# A nanobody interface on the helices of PilT

A tryptophan was the largest side chain in the site studied here, a mostly helical surface of the twitching motility protein PilT. The binder was a nanobody, which met this surface chiefly through its three complementarity-determining regions (CDRs).

Target sequence, possibly a single domain of the protein: MSSNNKFVLDANVFIEAYNRYYSFDIAPSFWNALFEHAKSGNIISIDRVKQEINNFHKDDELSKWINNNFAQWFEPTDKEEVIDTYRKIITWAVNQNQYLDIAKNDFASVADSWLVAFAKTYNFIVVTHEQFNADIKKRIPIPNVCRAFNVQYVNTFEMLRRLNIKLG

Starting nanobody sequence: QVQLVESGGGLVQAGGSLRLSCAASGFTDGTLFMNWFRRAPGKEREFVAAIIAFIDKAFYTDSVQGRFTISRDHAKNTVSLQMNSLRPEDTAVYYCAALVIGPGAIYRYWGQGTRVTVSA

Modelled complex:
């Protein structure tokens, strides 16, 4: 079985790296690794994730890096194949008895639904710090959707291991 | 160009009913959602109801569930909000909105709003 080394990153991967784990002044090698692996085709994100980061981070170091260094690897999601997959994911979500109606509406409006649609369409591994939750009602977690659509997901640390990225 | 125009607002006593309408024009096959939002005096705009355009499934905020019904008329390209058993806390400006796929992005369009006042 061949290894899949194509990763699509949710917004919190960038934000938590910036705020908690790999600030630019402490771990610049993390950001350089993201850039180099994006050039190689292993790491990508989507337009909706870029929009979410820019809405929350204004004119700070993360915003500048996102818009100046990583901009070309936020893929558009308005492609027919991605939209078709998104519609299937939303149809699945509305038919689930687990989630409240407000959670279904919110899920359809946020980048998460598009992220899984993109990953399913192009066979990417979703990178997220969210966890599967069989009991949650008031939101639809990325891992719950991934499992329903046979999309692999990992956290940032597992991505780094799979790409043999050593920081330091 | 995409345009949304609301109508049907007014003054009504608690327990009464109103039907809001939203005429939509300029839309393409890229429409994902039609929504109703509301803004009460001094508050942020909040979600009320949505209809998913490609499957005609409807969703509501908890406080209006069972009292409000969102629907579409495909022939007239309108979305409506039937509001029954109205309460004073439903007093707000109600906005029609649409989420639409466009070139390179996903766009949200807003109407100008229609005022609903529910008297005690």
């Amino acid at each position: 079985m061949s290894s899949n080394n194509k990763f699509v990153l949710d917004a919190n991967v960038f934000i938590e790296a910036y705020n908690r784990y790999y600030s630019f002044d402490i771990a610049p090698s993390f950001w350089n690794a993201l850039f180099e692996h994006a050039k190689s085709g292993n790491i990508i994100s989507i337009d909706r994730v870029k929009q979410e980061i820019n809405n929350f981070h204004k004119d700070d170091e993360l915003s500048k890096w996102i818009n100046n260094n990583f901009a070309q690897w936020f893929e558009p999601t308005d492609k027919e194949e991605v939209i078709d997959t998104y519609r299937k994911i939303i149809t699945w979500a509305v038919n689930q008895n687990q989630y409240l109606d407000i959670a279904k509406n919110d899920f359809a409006s946020v980048a998460d639904s598009w992220l899984v649609a993109f990953a399913k369409t192009y066979n990417f591994i979703v990178v997220t710090h969210e966890q599967f939750n069989a009991d949650i009602k008031k939101r639809i977690p990325i891992p719950n959707v991934c499992r329903a659509f046979n999309v692999q997901y990992v956290n940032t640390f597992e991505m780094l291991r799979r790409l043999n990225i050593k920081l330091g | 160009q995409v345009q949304l125009v609301e109508s049907g607002g007014g003054l009504v006593q608690a327990g009464g009913s109103l039907r809001l309408s939203c005429a939509a024009s300029g839309f393409t096959d890229g429409t994902l959602f039609m929504n109703w939002f509301r803004r009460a005096p001094g508050k942020e705009r909040e979600f009320v109801a949505a209809i998913i355009a490609f499957i005609d499934k409807a969703f509501y905020t908890d406080s209006v569930q069972g009292r409000f019904t969102i629907s579409r008329d495909h022939a007239k390209n309108t979305v409506s909000l039937q509001m029954n058993s109205l309460r004073p806390e439903d007093t707000a400006v109600y906005y029609c909105a649409a989420l639409v796929i466009g070139p390179g992005a996903i766009y949200r369009y807003w109407g100008q709003g229609t005022r609903v006042t529910v008297s005690a």

Residues were numbered sequentially along each chain, without an antibody numbering scheme. Each step was made on, and compared with, the template, meaning the highest-ranked design up to that point. All structures and binding effects were computed, and would need to be confirmed by experiment.

## The CDR loops against the target helices

The first step changed binder phenylalanine 54 to serine in CDR2, where the ring had rested against target Arg87 and Ile90. The variant's predicted interaction lost much of the template's strength. No reliable bound arrangement emerged, plausibly because a small polar side chain could not cover the isoleucine and the hydrocarbon stem of the arginine.

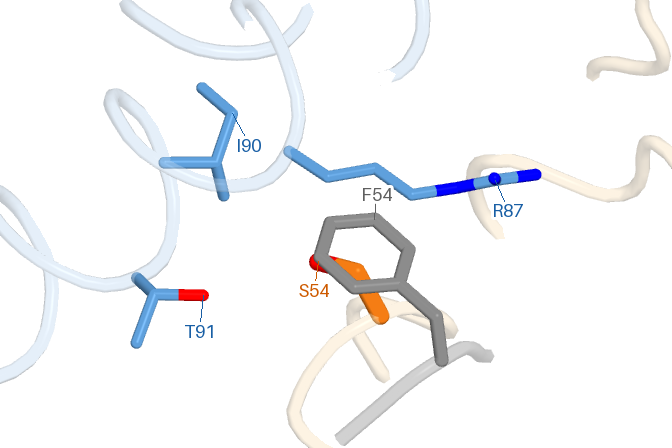
Phenylalanine 54 (gray) to serine (orange), with the variant laid onto the template's pose beside target Arg87, Ile90 and Thr91 (blue). Only one of the repeated predictions is pictured each time, with dashes for its possible hydrogen bonds; some don't hold up in repeat predictions, and the text doesn't count them.

In CDR1, binder leucine 32 to lysine replaced a side chain lying against target Tyr86 and Trp114. When this substitution was made, predicted binding went down. The variant could not be placed with confidence, and the cost of burying a charge against these aromatic rings was a likely cause.

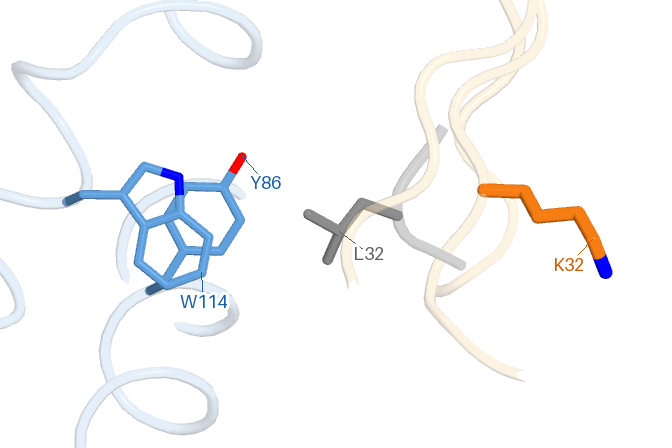
Leucine 32 to lysine, beside target Tyr86 and Trp114.

Binder proline 103 to leucine altered a CDR3 residue that only grazed target Asp78. The prediction classed it as roughly affinity-neutral, and the template was kept. The leucine found no lasting contact, suggesting that this position contributed little to the interface.

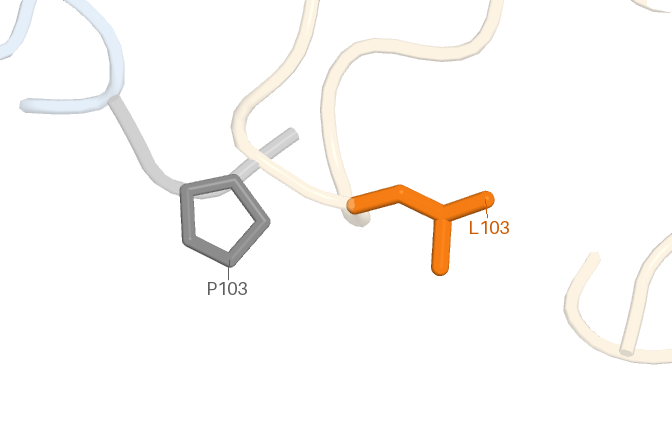
Proline 103 to leucine, with the template laid onto the new pose and no target residue close enough to be drawn.

Binder isoleucine 55 to phenylalanine enlarged the CDR2 side chain that sat on target Thr91. This substitution was expected to weaken the complex greatly. No dependable pose was obtained, perhaps because the rigid ring needed more room than the helix surface allowed.

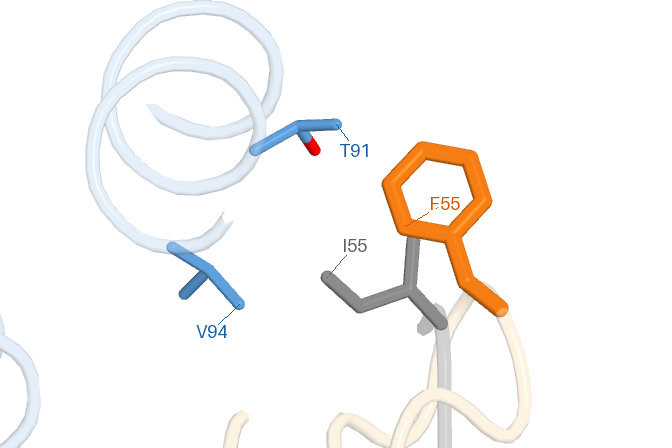
Isoleucine 55 to phenylalanine, near target Thr91 and Val94.

Binder phenylalanine 54 to arginine again replaced the ring facing target Arg87 and Ile90. It appeared to leave predicted affinity far lower, and the binding geometry became uncertain. Repulsion from target Arg87 may have contributed, but the simplest explanation covering both serine and arginine was the loss of hydrophobic packing.

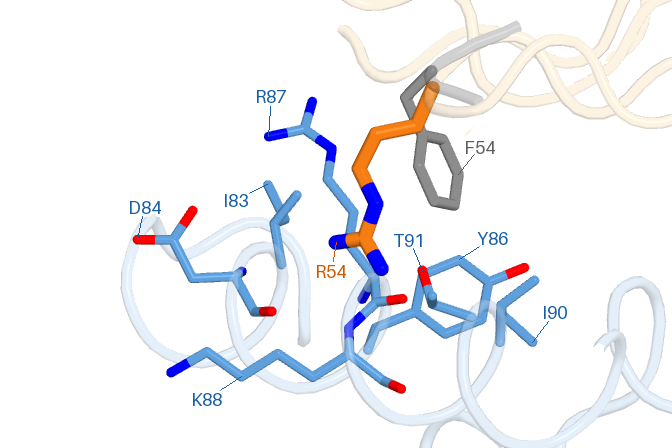
Phenylalanine 54 to arginine, with the variant laid onto the template's pose near target residues including Tyr86, Arg87, Ile90 and Thr91.

## Around target Trp114, Ala108 and Asn105

With the starting design still the template, binder isoleucine 106 to leucine reshaped a CDR3 contact with target Trp114. The modelled interaction kept about the same strength, and the substitution was not retained. Leucine still met the tryptophan and also reached target Arg48, so the two isomers seemed largely interchangeable here.

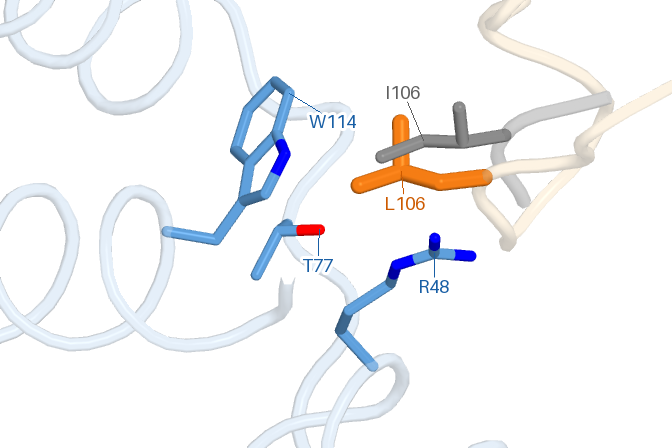
Isoleucine 106 to leucine, among target Arg48, Thr77 and Trp114.

Binder phenylalanine 33 to leucine removed a CDR1 ring that leaned on target Ala108. With this substitution, computed binding went up, and the variant became the template. The leucine only brushed target Asn105 and Ala108, so direct contacts did not explain the gain. A smaller side chain may have let its neighbours settle more comfortably.

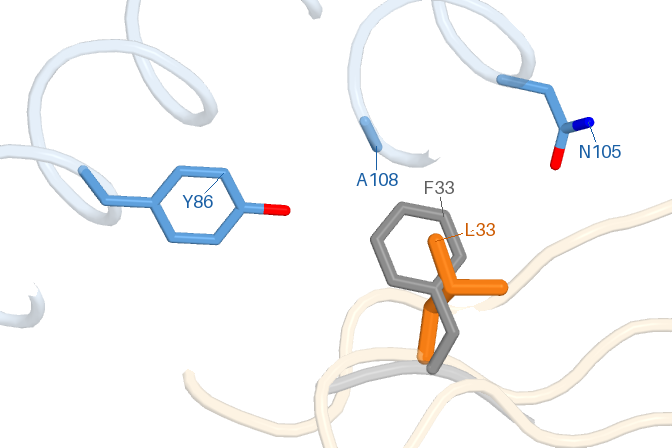
Phenylalanine 33 to leucine, near target Tyr86, Asn105 and Ala108.

Binder proline 103 to arginine introduced a positive charge where the proline had lightly touched target Asp78. Its computed effect was essentially affinity-neutral, leaving the template in place. The arginine made the same marginal contact and no salt bridge. As with leucine, the position was probably too peripheral for the side chain to matter much.

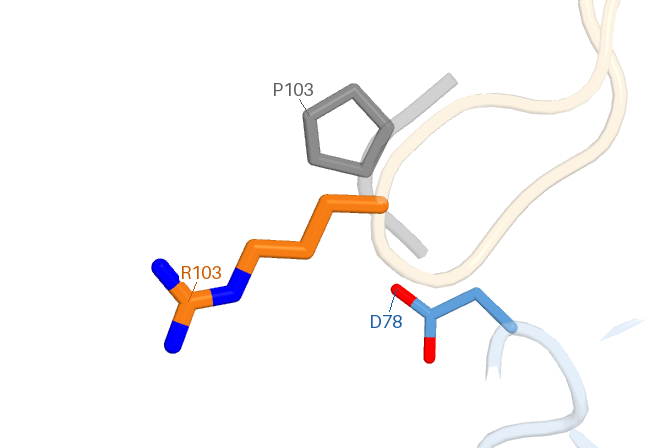
Proline 103 to arginine, beside target Asp78.

Binder phenylalanine 59 to tyrosine added a hydroxyl to a CDR2 ring nestled among target Val94, Asp101, Lys104 and Asn105. The complex was expected to be much weaker as a result. Tyrosine kept these contacts except that with Asn105, and binder Lys57 came away from target Val94. The ring probably occupied a close-fitting site where a hydroxyl was costly to accommodate.

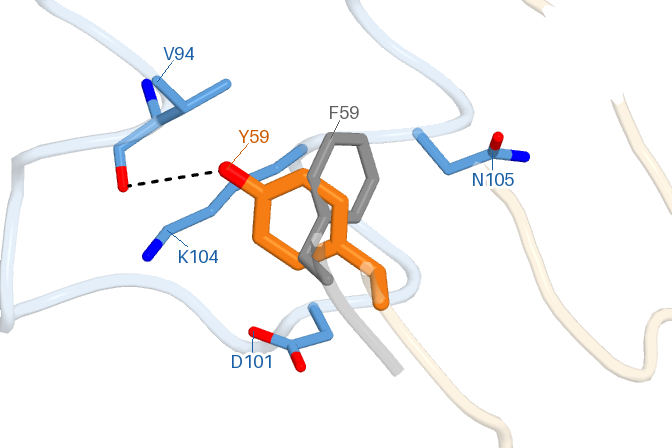
Phenylalanine 59 to tyrosine, among target Val94, Asp101, Lys104 and Asn105.

Binder isoleucine 106 to asparagine put an amide in place of the aliphatic group against target Trp114. This seemed to leave predicted affinity higher, and it was carried forward. The asparagine formed hydrogen bonds with target Arg48 and Tyr86 and with the backbone of target Ala108. Elsewhere, binder Leu99 gained contact with target Ala108 and binder Ile101 with target Tyr86, while binder Ile52 left target Ile90 and settled on Val94. The amide probably satisfied polar groups with which neither isoleucine nor leucine could pair.

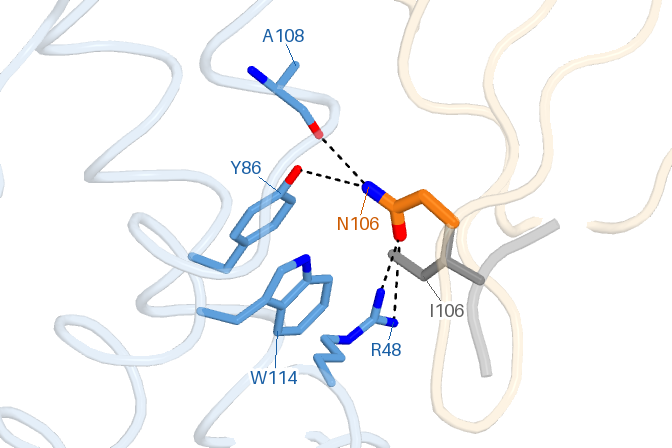
Isoleucine 106 to asparagine, among target Arg48, Tyr86, Ala108 and Trp114.

## CDR2 at target Val94

Binder isoleucine 52 to valine trimmed one carbon from the side chain now resting on target Val94. The modelled interaction gained strength over the template, and valine was adopted. It preserved the Val94 contact, while binder Leu32 newly reached target Ile90. The shorter side chain may have allowed CDR1 to sit closer to the helix.

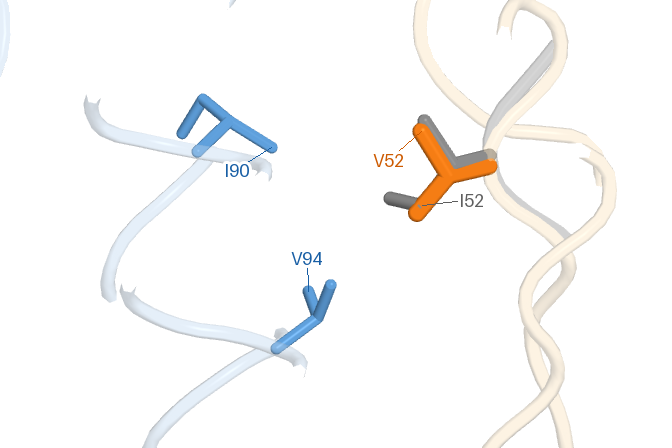
Isoleucine 52 to valine, beside target Ile90 and Val94.

## The CDR3 side of the interface

Binder alanine 105 to tyrosine enlarged a residue that had skimmed target Arg48 and Gln51. When it was made, predicted binding stayed about level, so alanine remained. The tyrosine lay against target Gln51, but packing on this flexible polar side chain apparently offered little net benefit.

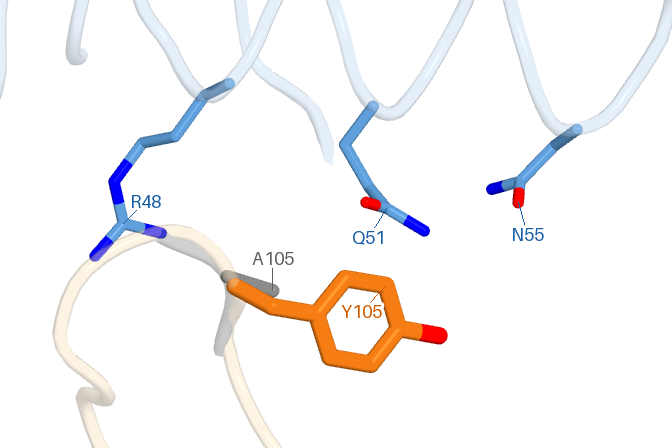
Alanine 105 to tyrosine, near target Arg48, Gln51 and Asn55.

The next step combined binder leucine 99 to phenylalanine with arginine 108 to phenylalanine. The leucine had contacted target Ala108, and the arginine had hydrogen-bonded to target Ser109. The pair was predicted to be strongly affinity-reducing. Binder Phe99 lay across target Ala108 and Ser109, whereas binder Phe108 had no stable partner. Crowding at position 99, the lost hydrogen bond at 108, or both could have been responsible.

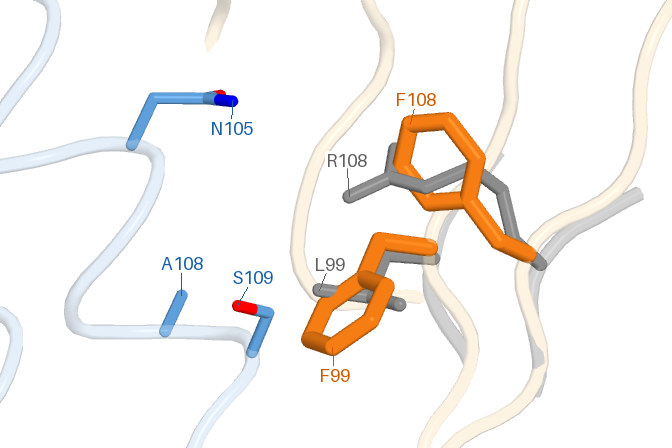
Leucine 99 to phenylalanine and arginine 108 to phenylalanine, near target Asn105, Ala108 and Ser109.

Binder glycine 104 to aspartate was then paired with arginine 108 to tyrosine. In the template, the glycine made only glancing contact with target Asp47, Arg48 and Gln51, and the arginine bonded to target Ser109. Together the substitutions were expected to strengthen the complex, and both entered the template. Binder Asp104 packed against target Asp47 and Gln51, and binder Tyr108 hydrogen-bonded to target Asn105. Either the fuller packing or the new bond could have helped, as neither substitution was tested alone.

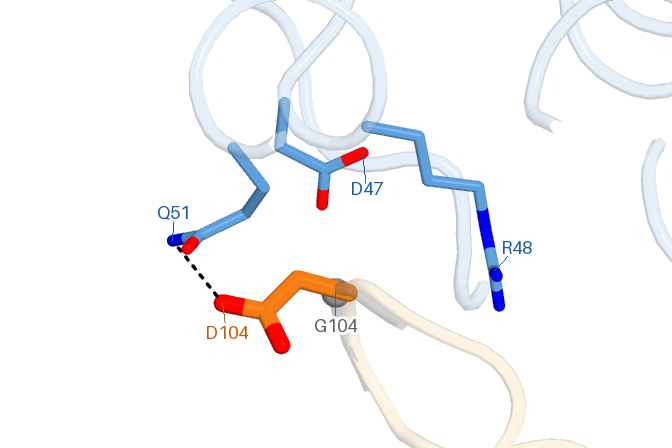
Glycine 104 to aspartate, beside target Asp47, Arg48 and Gln51.

Binder glycine 102 to glutamate added a side chain to a residue whose backbone hydrogen-bonded to target Arg48. This appeared to leave computed affinity about where it was, and glycine was kept. The backbone bond persisted, and binder Pro103 came to rest on target Asp78. The indifference was consistent with a contact made through the main chain.

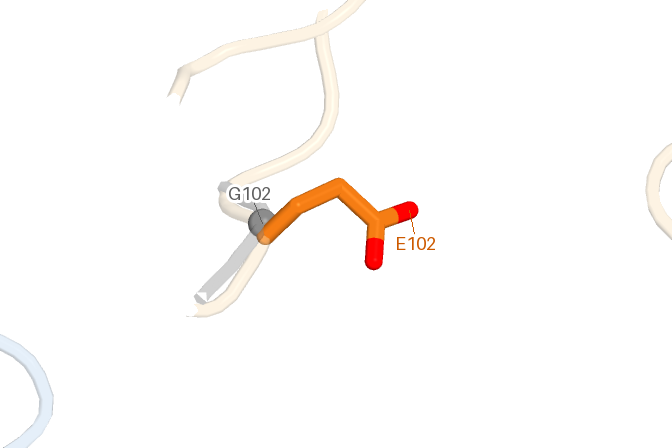
Glycine 102 to glutamate, with no target residue close enough to be drawn.

## The interface as a whole

The best design overall carried phenylalanine 33 to leucine, isoleucine 52 to valine, glycine 104 to aspartate, isoleucine 106 to asparagine and arginine 108 to tyrosine. Its predicted binding ranked far above that of the starting nanobody, and its interface was modelled with confidence.

Final nanobody sequence: QVQLVESGGGLVQAGGSLRLSCAASGFTDGTLLMNWFRRAPGKEREFVAAIVAFIDKAFYTDSVQGRFTISRDHAKNTVSLQMNSLRPEDTAVYYCAALVIGPDANYYYWGQGTRVTVSA

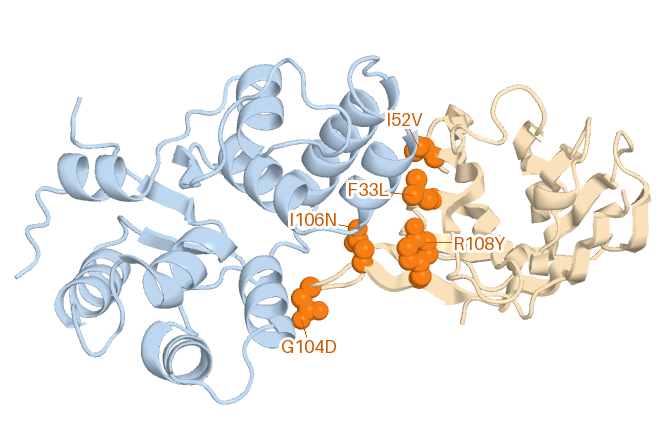
The whole final complex, with the target in pale blue, the binder in pale orange and the side chains that differ from the start as orange spheres.

The predictions favored a binder that laid closely fitting hydrophobic side chains along the target helices. Binder Phe54 covered target Arg87 and Ile90, binder Ile55 met target Thr91, and binder Leu32 lay against target Tyr86 and Ile90. Binder Phe59 sat among target Val94, Asp101, Lys104 and Asn105. Binder Phe47, on target Ile102 and Asn105, and binder Ile101, on target Tyr86 and Trp114, extended this surface but were never varied. At binder positions 33 and 52, the smaller leucine and valine were preferred.

Polar groups were favored where they had partners, most clearly binder Asn106 among target Arg48, Tyr86 and the Ala108 backbone. Binder Asp104 and Tyr108 were supported only as a pair, while positions 102, 103 and 105 tolerated the substitutions tried without benefiting. On the binder, the predictions argued against lysine at 32, polar or charged replacements at 54, an aromatic ring at 55, a hydroxyl on the ring at 59, and phenylalanines at 99 and 108 together.